Engineer: The target is glutaredoxin 3 from Alphaproteobacteria: MQIEIFTGPGCGYCERAKALLTRRGLDFRERDMSDPAVRAEFAERLPRQKAIPQIFIDGAHIGGFEDLEIRLG

The starting nanobody, numbered sequentially along its chain, is: QVQLVQSGGGLVQAGGSLRLSCAASVRLSSIDFMGWYRQAPGKQRELVADISGDGRTNYADSGKGRFTISRDNAKNTVYLQMNRLKPEDTAVYYCHALLFGDRSIWAWGQGTQVTVSS

Analyst: Every structure and outcome here is a computed prediction, with no measurement behind it.

Engineer: If R103G and W106E go into the binder's CDR3, is the complex more or less stable?

Analyst: Far less stable, by prediction. R103 normally packs against and hydrogen-bonds to target Y13 and forms a salt bridge with E66, while binder W106 lies against target M33, R39, F42, A43 and K50. The variant cannot be placed reliably. Putting a charge on that partly hydrophobic surface may be costly, but the two replacements aren't separated.

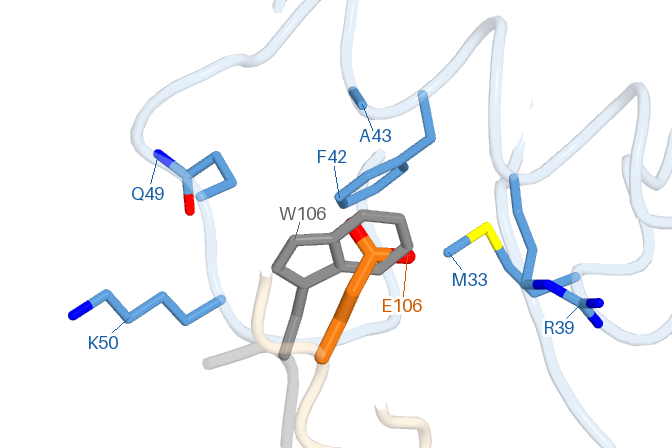
W106E, with the old side chain in gray, the new one in orange, and target M33, R39, F42, A43, Q49 and K50 in blue. Each close-up shows one of several predicted models, with close polar atoms joined by dashes; the text goes by what most predictions agree on, which may be fewer bonds.

Engineer: Say we put L98Q into the binder. Gain, loss, or no real change in binding?

Analyst: A large predicted loss, so the start remains the working design. L98, in CDR3, rests on target M33 and R39, and with glutamine no dependable pose emerges. A polar amide probably suits the methionine and the arginine's carbon chain poorly.

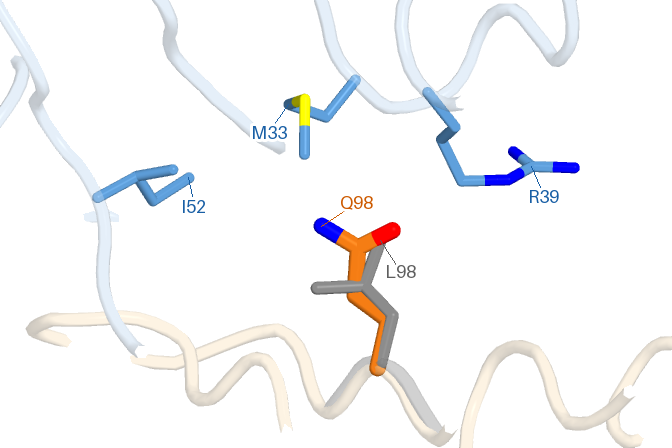
L98Q beside target M33, R39 and I52.

Engineer: Does W106F bring stronger binding than the working design has?

Analyst: Yes, stronger binding is predicted, and W106F is carried forward. Phenylalanine keeps the backbone hydrogen bond with target K50 and the packing on M33, F42 and K50, while trading R39 and A43 for A51 and I52. The smaller ring may fit better against that target loop. In the framework, binder L47 gains target A40, although binder Y37 loses its bond to the target R39 backbone, and binder W108 loses its packing on target A43 and its bond to P47.

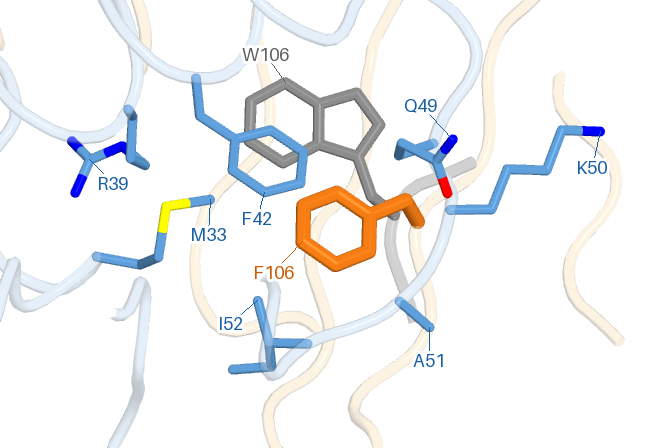
W106F among target M33, R39, F42, Q49, K50, A51 and I52.

Engineer: Should the variant with N58P and I105V bind worse than the working design?

Analyst: Yes, it is expected to bind worse. N58, in CDR2, sits against target P36, whereas proline makes no lasting contact. In CDR3, position 105 only grazes target K50 with either side chain. Binder Q44 also loses target E44, while binder S104 gains a backbone bond with target I52. The lost packing may matter, though neither replacement can be blamed alone.

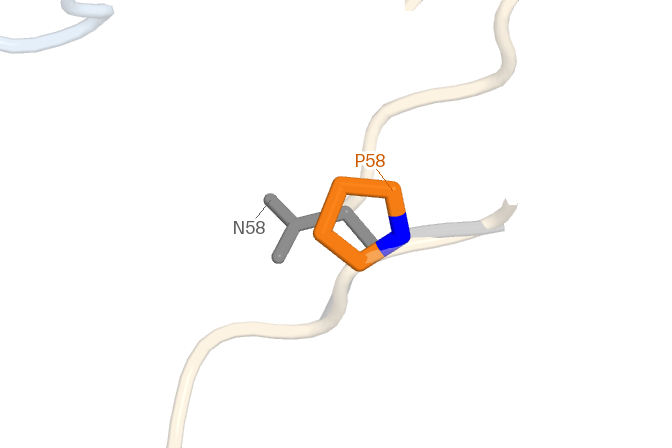
N58P, with the old binder laid onto the new pose and no target residue near enough to draw.

Engineer: Is the variant with D102G and F106Q predicted to be the better binder?

Analyst: Yes, predicted better, and it becomes the working design. Glycine gives up D102's hydrogen bonds to target G12 and Y13, and binder R103 also lets go of Y13. Q106 retains only target F42 from the ring's packing, but hydrogen-bonds to the target backbone at L46, P47 and Q49. The pose shifts, bringing binder Y37, S104 and I105 onto target A40, K50 and F42, respectively. An amide can both donate and accept hydrogen bonds, which plausibly suits this loop, but the credit belongs to the pair.

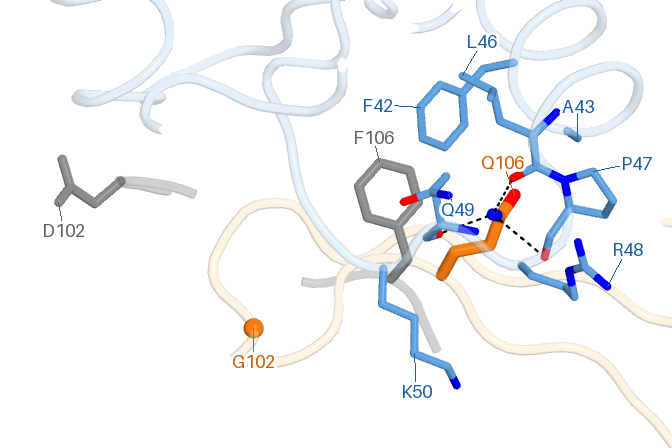
F106Q and D102G, with target F42, A43 and the L46 to K50 stretch.

Engineer: With F100V in CDR3, would the complex be more or less stable?

Analyst: Much less stable in the prediction. F100 covers target G8, P9, M33 and I52, while valine reaches only G8 and P9. It seems too short to span this hydrophobic patch.

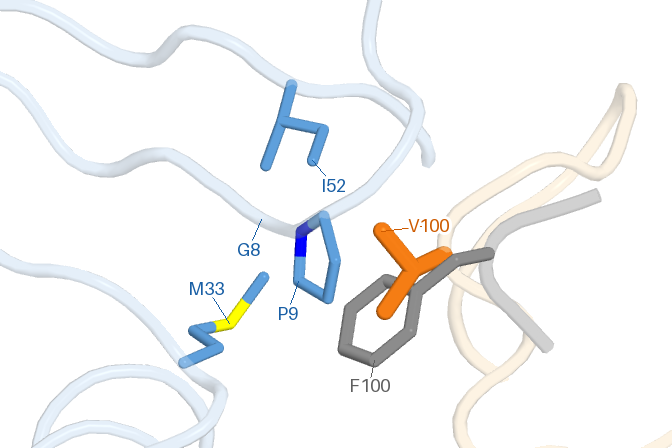
F100V against target G8, P9, M33 and I52.

Engineer: Say we use F100Y instead. Gain, loss, or no real change?

Analyst: A predicted loss, so F100 stays. Tyrosine keeps target P9 and M33 and adds a hydrogen bond to the M33 backbone, but leaves G8 and I52. Accommodating the hydroxyl may draw the ring away from packing that is worth more than the new bond.

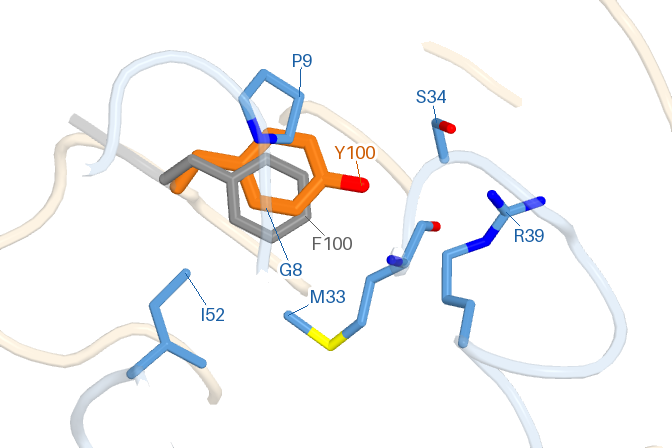
F100Y with target G8, P9, M33, S34, R39 and I52.

Engineer: Does R103M make binding stronger?

Analyst: No, predicted binding about matches the working design, which keeps R103. In the present pose, arginine and methionine alike only brush target K50, so the charge appears to contribute little.

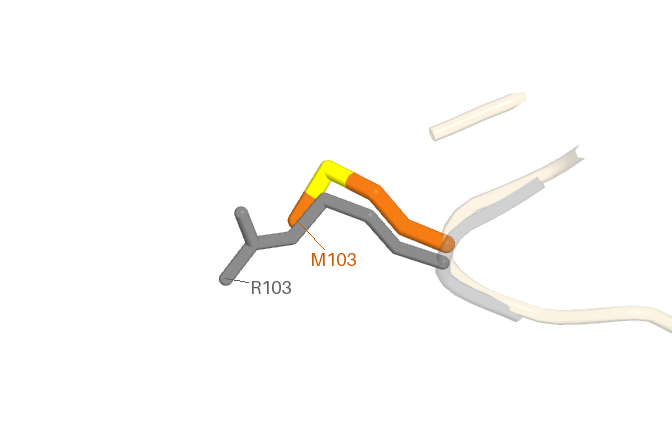
R103M, with no target residue close enough to show.

Engineer: Should we expect H96S with R103G to bind worse?

Analyst: Yes, the prediction is far worse. H96, in CDR3, leans on target A43, and neither new residue holds a steady contact. Binder Y37 and S104 lose target A40 and K50, and binder Q106 loses its bond to target L46. New contacts with target M33, E44 and the K50 backbone apparently don't compensate. The cause could be the missing histidine, a loop loosened by glycine, or both.

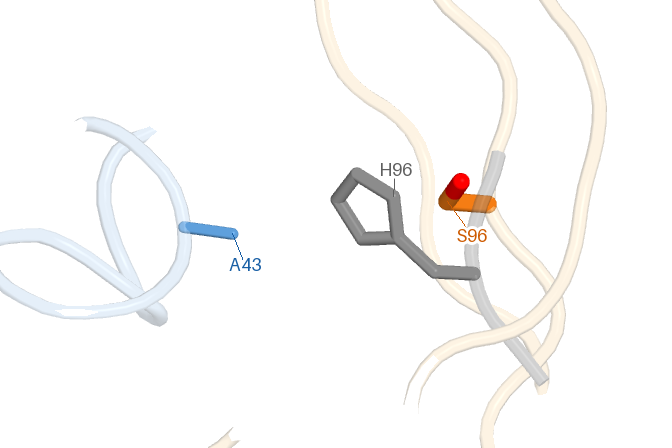
H96S next to target A43.

Engineer: Is the variant with F33W and L98Y the better binder here?

Analyst: No, it is predicted comparable and isn't kept. At position 33, in CDR1, either ring lies against target R39. Y98 keeps leucine's contact with target R39, adds M33 and F42, and hydrogen-bonds to the backbone of R39 and A43. Meanwhile, binder F100 trades target G8 for R39, and binder Q106 loses target F42. The gains and losses may cancel.

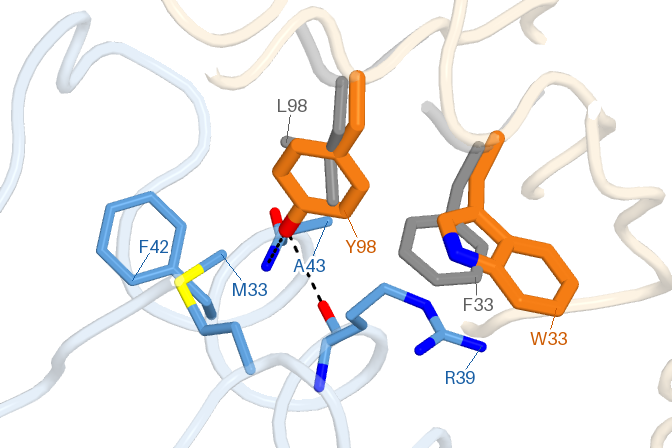
L98Y and F33W with target M33, R39, F42 and A43.

Engineer: If S104A and Q106E go in, is the complex more or less stable?

Analyst: It is computed to be far less stable. S104 rests on target K50 and binder Q106 bonds to the target loop's backbone, but the variant has no trustworthy pose to compare. Glutamate has nearly glutamine's shape, yet it is charged and cannot donate hydrogen bonds to backbone carbonyls. That is a likely cause, although S104A may contribute.

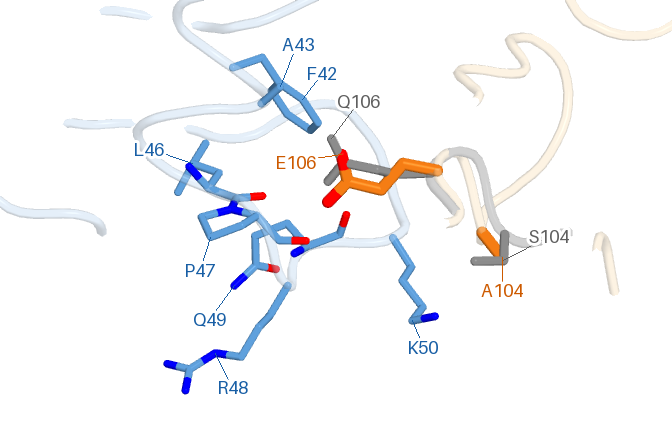
Q106E and S104A laid onto the earlier design's pose, with target F42, A43 and L46 to K50.

Engineer: Say we introduce D50Y and F100A. Gain, loss, or no real change?

Analyst: A large predicted loss. The pair removes both the salt bridge from D50, in CDR2, to target R39 and the ring covering target G8, P9, M33 and I52. No convincing pose remains. Since valine already seems too small at position 100, alanine probably is too, but this round can't apportion the damage.

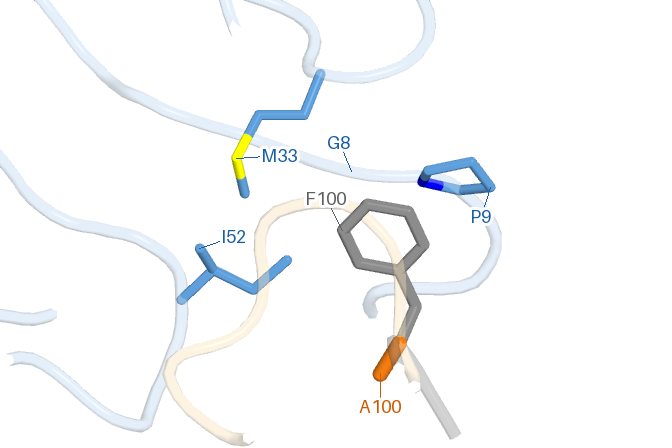
F100A laid onto the earlier design's pose, beside target G8, P9, M33 and I52.

Engineer: Do F33Y and L98I bring about stronger binding than the working design's?

Analyst: Yes, modelled binding is stronger, and both are carried forward. Y33 keeps the ring against target R39 and adds a hydrogen bond to it. I98 gives up leucine's packing on that arginine and only skims target M33, which binder I105 now contacts. The added bond is an appealing explanation, but the change at 98 could matter as well.

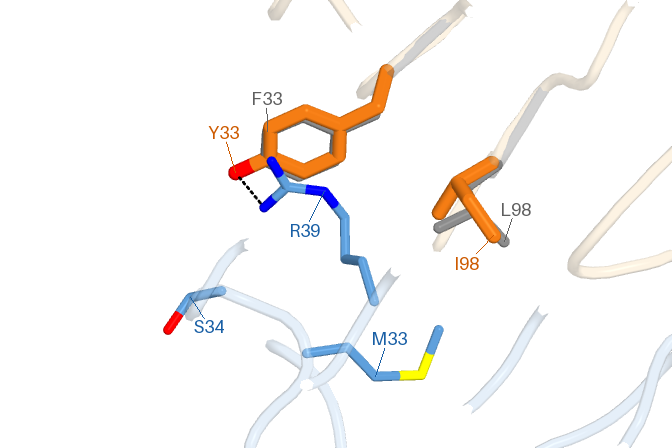
F33Y and L98I near target M33, S34 and R39.

Engineer: Should R103K with Q106W bind worse than this working design?

Analyst: Yes, far worse by prediction. Lysine, like arginine, makes only glancing contact. Tryptophan packs against target M33, F42, A43 and K50, but lacks glutamine's bonds to the L46, P47 and Q49 backbone. Binder Y37 and L47 also lose contacts on the target helix, at E44 and, for L47, A40. Since position 103 tolerates methionine, I suspect mainly the tryptophan, though it isn't isolated.

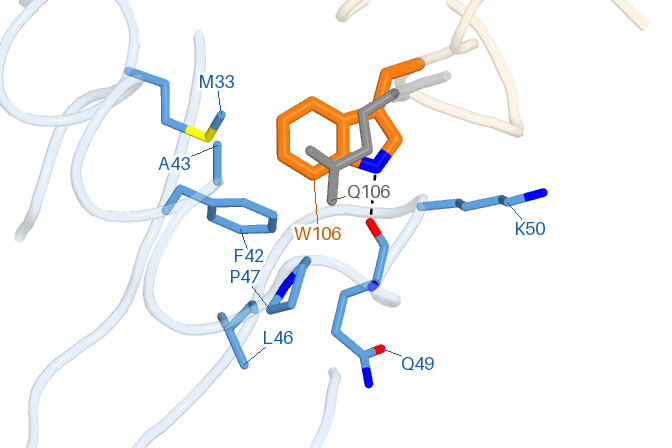
Q106W among target M33, F42, A43, L46, P47, Q49 and K50.

Engineer: Is the variant with S104I and Q106F predicted to be better?

Analyst: No, predicted far worse. I104 hardly reaches target K50, where serine sits against it. F106 recovers its earlier contacts with target M33, F42 and K50 to I52, at the expense of glutamine's hydrogen bonds. The pose shifts, binder Y33 loses its bond to target R39, and binder Y37 leaves target A40 and E44. Binder I105 already covers that same patch in the working design, so the ring may now compete with it, though S104I could also be responsible.

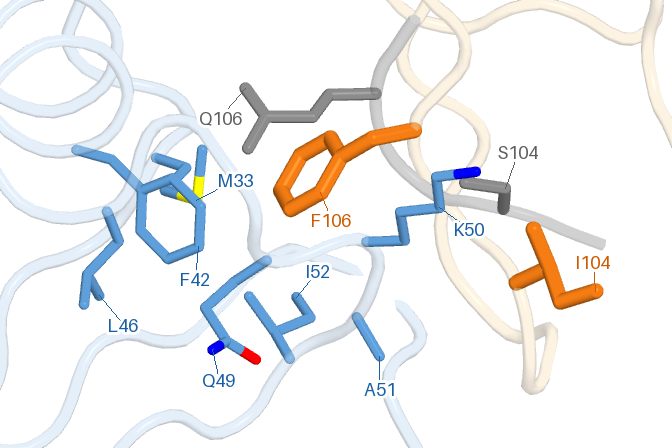
Q106F and S104I with target M33, F42, L46 and Q49 to I52.

Engineer: With Y33F and D50L, would the complex be more or less stable?

Analyst: Far less stable, as modelled. F33 still lies against target R39, but the hydrogen bond is gone. L50 cannot form the salt bridge and merely brushes target P36, which binder N58 no longer contacts. Removing two polar partners from one arginine is the likely cost, with each one's share unknown.

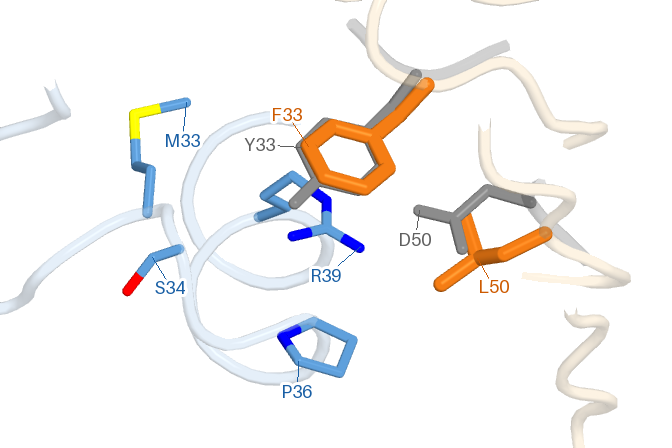
Y33F and D50L beside target M33, S34, P36 and R39.

Engineer: Which design comes out best overall?

Analyst: The one carrying F33Y, L98I, D102G and W106Q relative to the start. It is predicted to bind far better than the starting nanobody, with moderate confidence in its modelled interface. Its sequence is: QVQLVQSGGGLVQAGGSLRLSCAASVRLSSIDYMGWYRQAPGKQRELVADISGDGRTNYADSGKGRFTISRDNAKNTVYLQMNRLKPEDTAVYYCHAILFGGRSIQAWGQGTQVTVSS

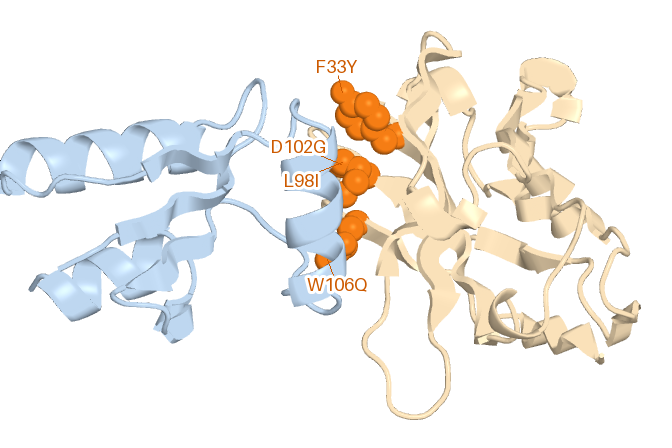
The whole final complex, with the target in pale blue, the binder in pale orange and the side chains that differ from the start as orange spheres.

Engineer: What does this target want from a binder?

Analyst: The predictions favor meeting target R39 with an acidic residue at binder position 50 and a hydrogen-bonding ring at 33. They favor phenylalanine at 100, spanning target G8, P9, M33 and I52, over both valine and tyrosine. Alongside G102, they favor glutamine at 106, bonding to the target backbone at L46, P47 and Q49, while binder I105 supplies hydrophobic packing around target M33, F42 and I52. Binder Y37, L47, N58, H96 and W108 line the target helix from P36 to E44.

The predictions argue against shrinking F100 or placing glutamine at 98, where more hydrophobic side chains are tolerated. On the evidence of paired replacements, they also discourage removing D50 or H96, putting glutamate at 106, or restoring a ring there once the pose has shifted. Extra contacts alone don't ensure better predicted binding, so weigh each against what the rest of the interface gives up.